Design review of a minibinder against a YdcF family protein

The target is a YdcF family protein from Propionibacteriales.

Target sequence: MLVLGCPADRHGWPSAMQRWRVDLAAAAAGPDTTWVFSGYRGEAETMAADARRRHDVAPGRIVLETTASTTWENVAFGAPPIPAGARVGIVSDPWHASRAVAYWRMQFPERADEVRAVGALAWRHPILGAEAGVYEVVLRLLRRRPVVSRR

Starting binder sequence: QPSPSPYAIYRYINDNGKISKLIVTKYSPDNGAKEALKILRDIKENYKFTDEGRKQLEEAIKRVEKEQ

Computed backbone of the complex, before any changes:
Amino acid sequence: MLVLGCPADRHGWPSAMQRWRVDLAAAAAGPDTTWVFSGYRGEAETMAADARRRHDVAPGRIVLETTASTTWENVAFGAPPIPAGARVGIVSDPWHASRAVAYWRMQFPERADEVRAVGALAWRHPILGAEAGVYEVVLRLLRRRPVVSRR
Amino acid sequence: QPSPSPYAIYRYINDNGKISKLIVTKYSPDNGAKEALKILRDIKENYKFTDEGRKQLEEAIKRVEKEQ
């Protein structure tokens, strides 16, 4: 299981998006699942603490990757702790998880069949899914405009 | 697409919540040792280690220092 980071709340507690990602991962996890939390600025740590608190994830099943600041880096750094041949669930919101799967297939073409997006169940939480969809559209629009966008 | 940072830093946690294993992997020849050391020193100050985890942290710091 590779769980992608997102910001904690302004007080450093798990944000609603972080808790939702941990819930999705917990629903997909088995008893032997290794959890890789990937994200800088405490994102990995906050999600790992939430998984331990709310879902009793054993600490010995947790790997923290703490340097990735982009989705590309989440994939590049998050894949190596996961052995080749393992089934990999990438956990995020549905649009972000789909992008991460595409990045995995670009970076690790020999492991392209090992990965799936877990965030495909985002319709069960439509408010958070809608926010993620708006955010993804905004990111795509910003990438089309190399100059600073108007306010 | 942006290039990865030169270093990735991994922490494995034991059942007592201590860092039992720490791995630093260099992903590119670019310089980034100063930032990696900042992260490693922050980890050293804010988390608890097993004896083996501490040994691996110190070895990792020494390796990254040589790459400055």

All structures and binding effects described here come from computational prediction, and none has been measured.

The first candidate, Y7->E + I13->S, is predicted to be very harmful. Both positions lie on the binder's first strand, where Y7 only grazes target T67 and F77, while I13 rests against target P59 and L64. The mutant has no reliable pose. Putting a small, polar serine against those nonpolar residues is a plausible cause, but the glutamate may contribute too.

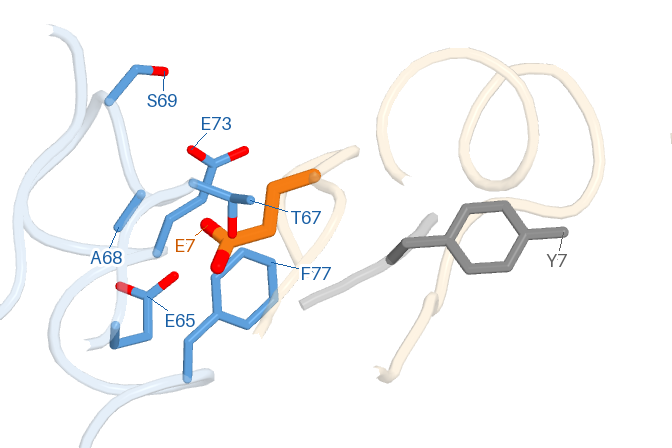
Y7->E is overlaid on the earlier pose near target E65, T67 and F77, with the old side chain gray, the new one orange and target residues blue. In every panel, a dashed line is a polar contact in that particular model; a bond that most other predictions lack is treated as absent in the text.

Y10->I, on the same strand, scores far below the incumbent, still the starting design. Binder Y10 lies against target E65, F77 and P81 and hydrogen bonds to the backbone of F77. With isoleucine, the model cannot place the binder with confidence. This mutation stands alone, so hydrophobicity is evidently not enough here: isoleucine lacks both the broad ring and the hydroxyl of tyrosine.

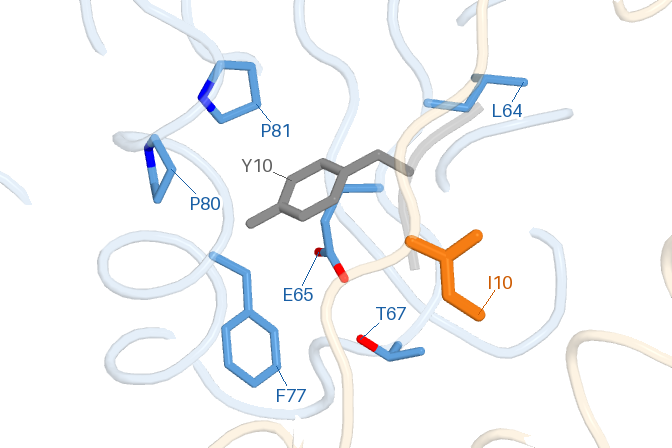
Y10->I is overlaid on the earlier pose beside target E65, F77, P80 and P81.

With Y12->V + I13->K, the binder is much less likely to bind, by the model. Binder Y12 covers target V63 and I13 meets target P59 and L64, and no dependable pose survives their replacement. Valine offers less surface and lysine brings charge to a nonpolar patch, so either could be responsible.

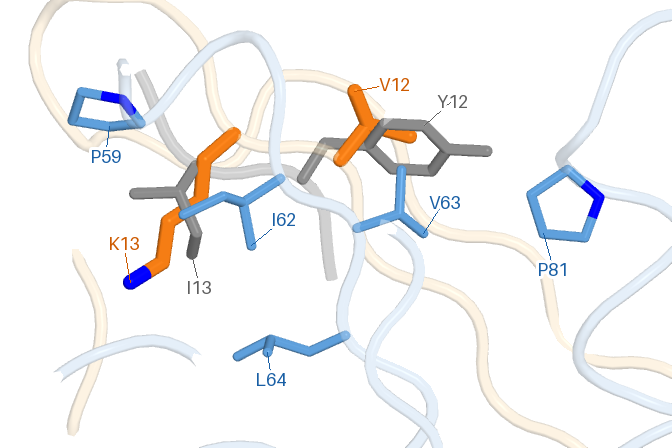
Y12->V + I13->K is shown with target P59, I62, V63 and L64.

I39->H is predicted to stabilize the complex greatly. In the binder's first helix, I39 barely reaches target T66 and T67, whereas histidine both presses against T66 and hydrogen bonds to it. A polar ring seems well matched to threonine, which offers a hydroxyl as well as a methyl group. Binder I13 also gains a backbone hydrogen bond with target I62, extending the pairing between the binder's strand and the target's. This candidate becomes the incumbent.

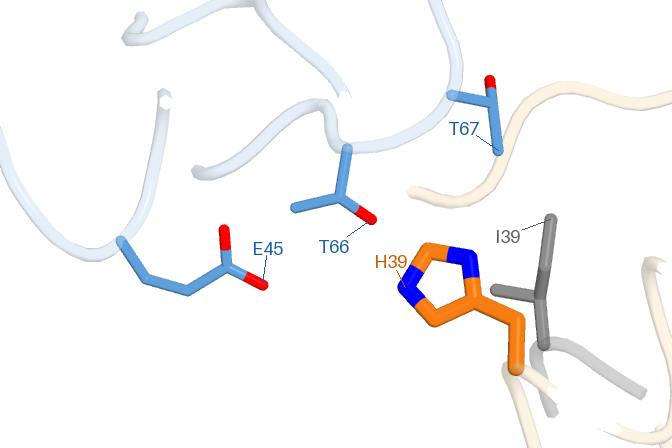
I39->H is shown with target E45, T66 and T67.

The combination P4->A + Y12->N + I13->L + H39->F is expected to reduce affinity sharply. In the incumbent, binder loop residue P4 leans on target W72 and F77, Y12 on target V63, and I13 on target P59, I62 and L64. The mutant yields no trustworthy pose. Phenylalanine cannot reproduce the hydrogen bond from H39 to target T66, and alanine and asparagine give up nonpolar surface, but the blame cannot be divided.

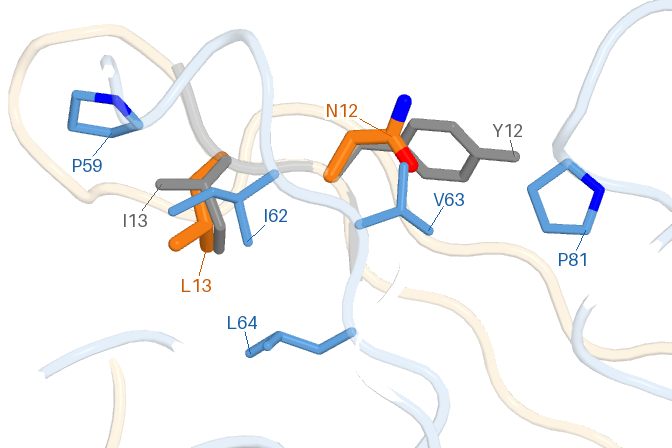
Y12->N and I13->L are shown with target P59, I62, V63 and L64.

R11->Q + I13->F is predicted to be helpful. Binder Q11 gives up arginine's salt bridge to target E45 but keeps the backbone pairing and packing with target L64. F13 occupies the same patch as isoleucine, target P59, I62 and L64, though without the backbone bond to I62. Elsewhere, binder S5 picks up contacts with target E73 and F77, while binder P2 and P4 let go of target W72 and binder D15 loses its bond to target G60.

The larger ring may cover the nonpolar patch better, although the contacts alone do not explain the gain and neither mutation is tested singly. The salt bridge, at least, is dispensable in this pairing. Both mutations are carried forward.

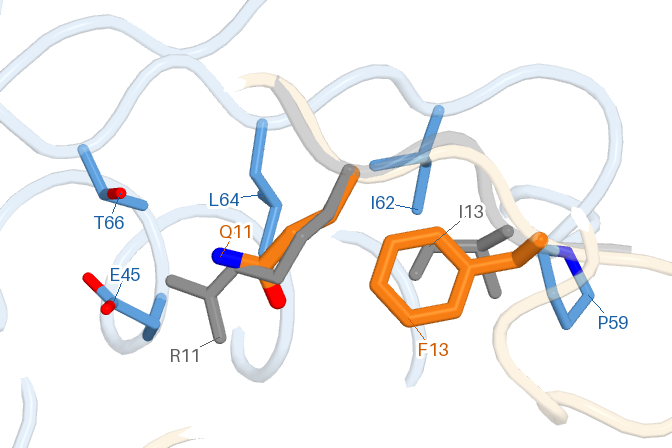
R11->Q + I13->F is shown with target E45, P59, I62 and L64.

Y12->F + G17->I falls far below the incumbent in the predictions. The binder adopts a different pose, in which F12 merely brushes target R41 instead of covering V63. On the binder's second strand, G17 sat at the edge of target R52 and P59, but I17 has no stable contact. The lost hydroxyl could matter, or a branched side chain may not fit where glycine did.

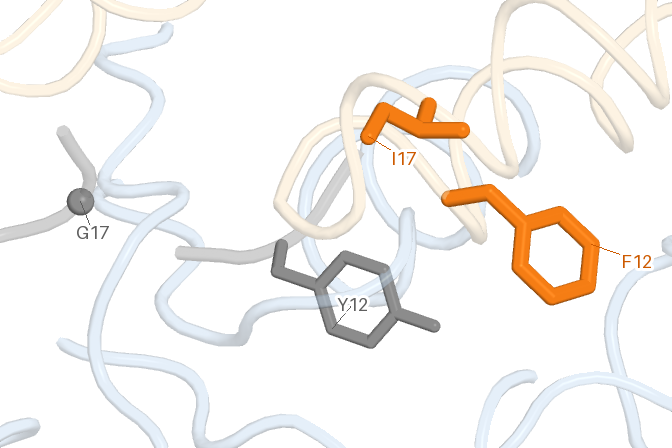
Y12->F + G17->I is shown with the old binder laid onto the new pose and no target residue near enough to draw.

P2->Q + A8->L + D15->E + Y47->R is expected to enhance affinity. The clearest change is in the binder's N-terminal loop. P2 hardly touched target W72, whereas Q2 lies against target Y40 and R41, hydrogen bonds to R41 through its backbone, and uses its side chain to bond to the backbones of target R41 and T66. Glutamine's flexible amide suits such exposed loop backbone. Binder L8 rests on target F77 as alanine did, while loop positions 15 and 47 remain marginal, near target P59 and target E45 and L64 respectively.

Binder P4 moves from target F77 to Y40, and binder I9 and Y27 gain contacts with target T67, at the cost of binder Q1's contact with target W72 and binder S5's backbone bond to target E73. The repositioned loop is a likely source of the gain, but no mutation is isolated. All four enter the incumbent.

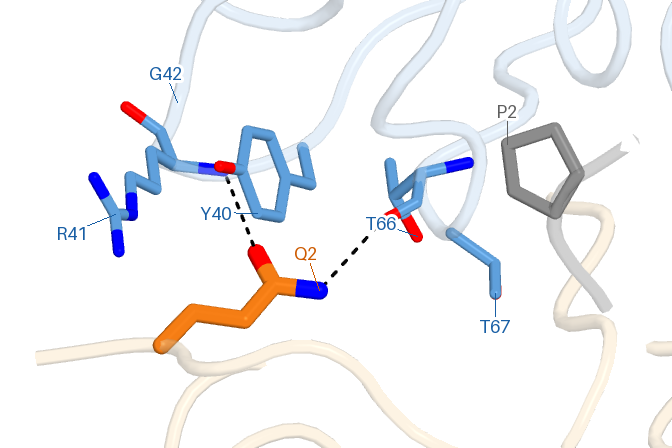
P2->Q is shown with target Y40, R41, G42, T66 and T67, the old binder laid onto the new pose.

Y10->R + Y27->W is predicted to destabilize the complex severely. Binder R10 keeps the hydrogen bond to the target F77 backbone and touches target P80 and P81, but no longer packs against E65 or F77. In a binder loop, W27 retains target F77 and trades T67 for E73. Binder Q2 also loses its hydrogen bonds. Keeping the bond at position 10 does not rescue this pair, which suggests that the tyrosine ring matters too, though tryptophan may share the blame.

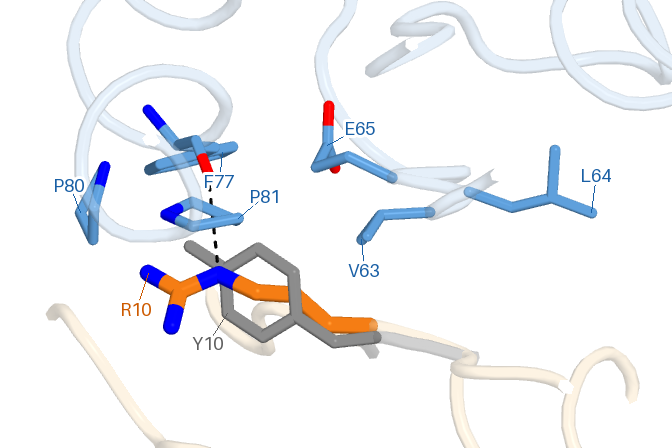
Y10->R is shown with target E65, F77, P80 and P81.

Q2->K + L8->A + Q11->L + N14->D makes the binder less likely to bind, by the model. K2 holds none of glutamine's contacts with target Y40, R41 and T66, perhaps because a positive charge is unwelcome beside R41. On the strand, A8 still meets target F77, L11 still pairs with target L64, and position 14 stays peripheral to target P59 and G60. Binder Y27 and H39 lose packing on target T67 and T66. The detached loop is the most visible explanation, though not a proven one.

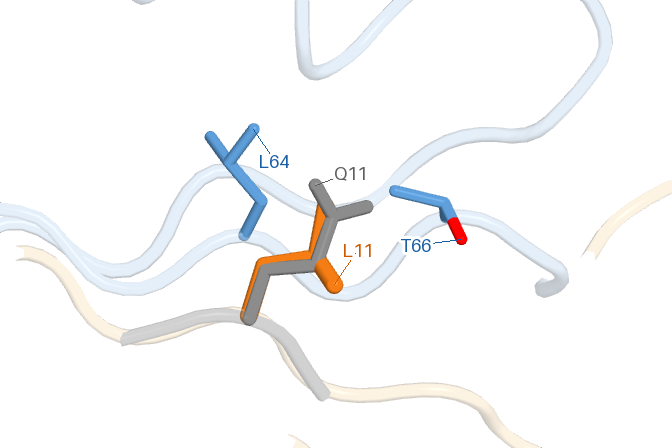
Q11->L is shown with target L64 and T66.

For Y10->I + Q11->L + N14->D + Y27->L, the prediction is a large loss of affinity. Binder I10 reaches target E65 and P81 but neither packs on nor bonds to F77. L11 preserves the contacts with target L64, and L27 keeps target F77 but loses T67. D14 gains a backbone bond with target G60, while binder Q2 releases target R41. The extra strand pairing does not compensate, and the result agrees with that of Y10->I alone.

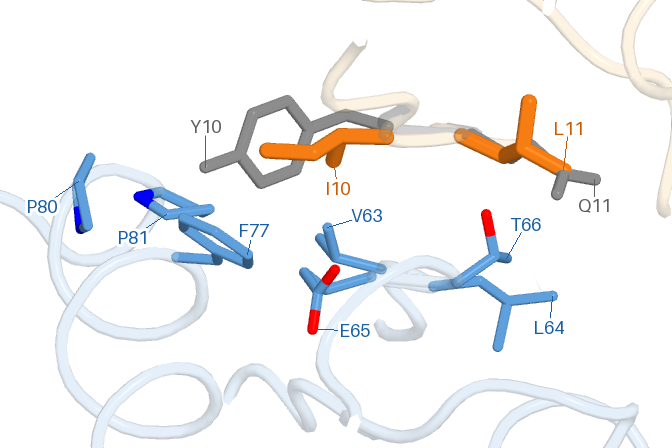
Y10->I and Q11->L are shown with target L64, E65, F77 and P81.

L8->P + Y10->I + Q11->L + N16->E is predicted to be strongly harmful. Again binder I10 loses target F77 while L11 holds target L64. P8 still touches target F77, though proline generally suits strands poorly, and binder loop position 16 has no steady contact before or after. Binder Q2 comes away from target Y40 and R41. Losing Y10 is the leading suspect, since that alone was very costly in the starting design.

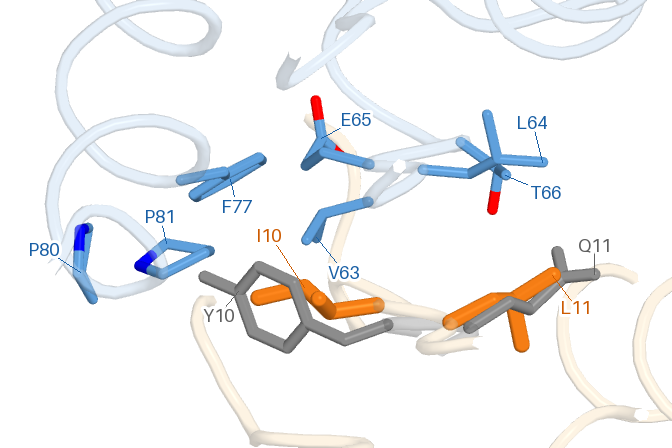
Y10->I and Q11->L are shown with target V63, L64, E65, T66 and F77.

E15->Q is predicted to be harmless, scoring about level with the incumbent, which is retained. Binder E15 only skims target P59, and Q15 skims P59 and G60. The negative charge at this edge of the interface appears to contribute little.

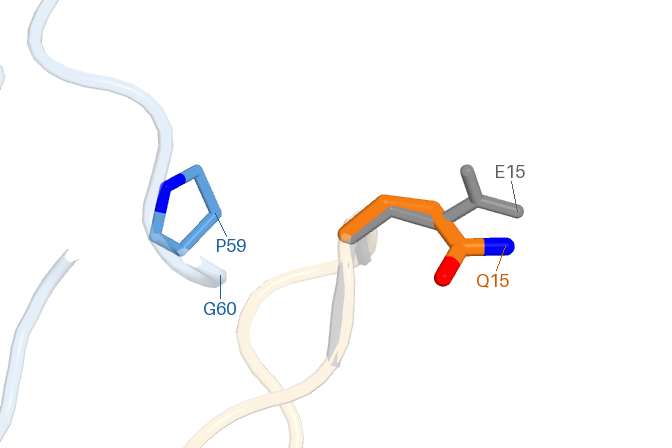
E15->Q is shown with target P59 and G60.

E15->M + R47->Q scores far below the incumbent in the model. The binder shifts to another pose, with the formerly peripheral position 15 now against target A48, A49, R52, I62 and L64. Binder Q47 loses arginine's faint contact with target E45 and L64. Methionine may favor a competing hydrophobic fit, although the lost arginine could also matter. More contacts at one residue need not mean a better complex.

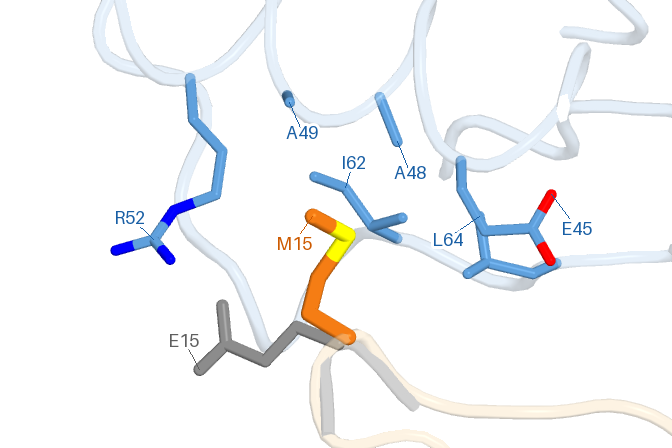
E15->M is shown with target A48, A49, R52, I62 and L64, the old binder laid onto the new pose.

Q11->R + F13->I is expected to reduce affinity greatly. It restores the starting residues where binder Q11 pairs with target L64 and F13 covers target P59, I62 and L64, and no convincing pose results. This supports the value of Q11 and F13 together. Because arginine and isoleucine allowed a pose in earlier designs, their effect seems to depend on the surrounding sequence.

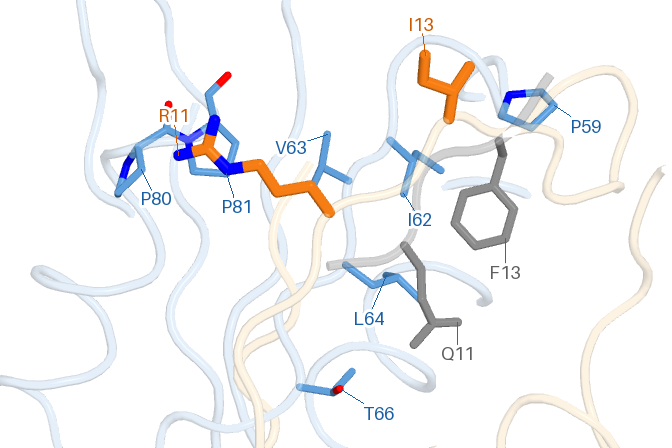
Q11->R + F13->I is overlaid on the earlier pose with target P59, I62 and L64.

Y7->R + L8->D + Q11->L + E15->K is predicted to destabilize the complex heavily. In the incumbent, binder Y7 bonds through its backbone to target T67, L8 rests on target F77, Q11 pairs with target L64 and E15 is marginal. The mutant cannot be placed reliably. Aspartate against the F77 ring is a plausible problem, while L11 kept its contacts in other candidates, but the cause is unresolved.

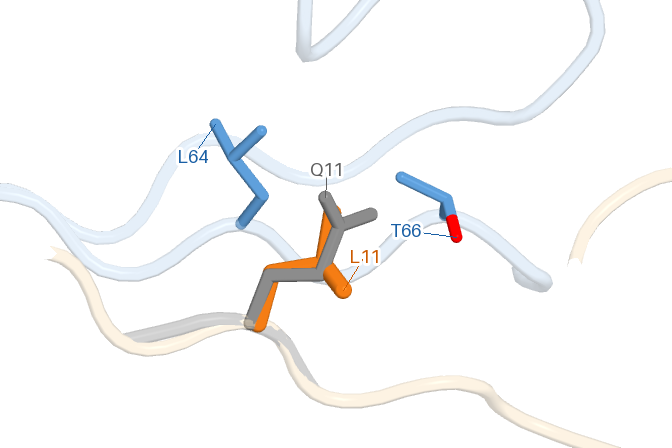
Q11->L is overlaid on the earlier pose with target L64 and T66.

The best design overall carries P2->Q + A8->L + R11->Q + I13->F + D15->E + I39->H + Y47->R. It has a confidently modelled interface and is predicted to bind far better than the start.

Final binder sequence: QQSPSPYLIYQYFNENGKISKLIVTKYSPDNGAKEALKHLRDIKENRKFTDEGRKQLEEAIKRVEKEQ

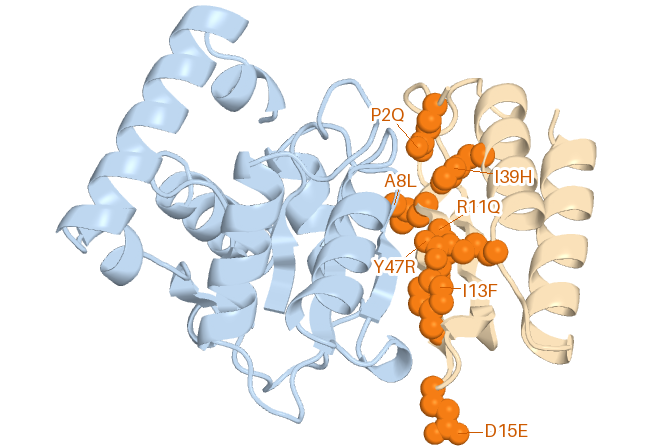
The final complex shows the target in pale blue, the binder in pale orange and the changed side chains as orange spheres.

The predictions favor a binder strand that pairs through its backbone, at positions 9 and 11, with target T66 and L64. The firmest side-chain evidence, from single mutations, supports tyrosine at binder position 10, spanning target E65, F77 and P81, and histidine at 39, hydrogen bonding to target T66. Combined mutations also favor glutamine at binder position 2 for the target's Y40 and R41 loop, a nonpolar residue at 8 against target F77, and glutamine at 11 together with phenylalanine at 13, the ring covering target P59, I62 and L64. Binder Y12 on target V63 and Y27 on target T67 and F77 are worth keeping, though neither was changed alone.

The predictions discourage replacing binder Y10 and, less certainly, putting polar or charged side chains at 8 and 13 or lysine at 2. Binder position 15 accepts glutamate or glutamine, but methionine there and isoleucine at 17 each accompanied a different, much poorer pose. A salt bridge to target E45 appears unnecessary.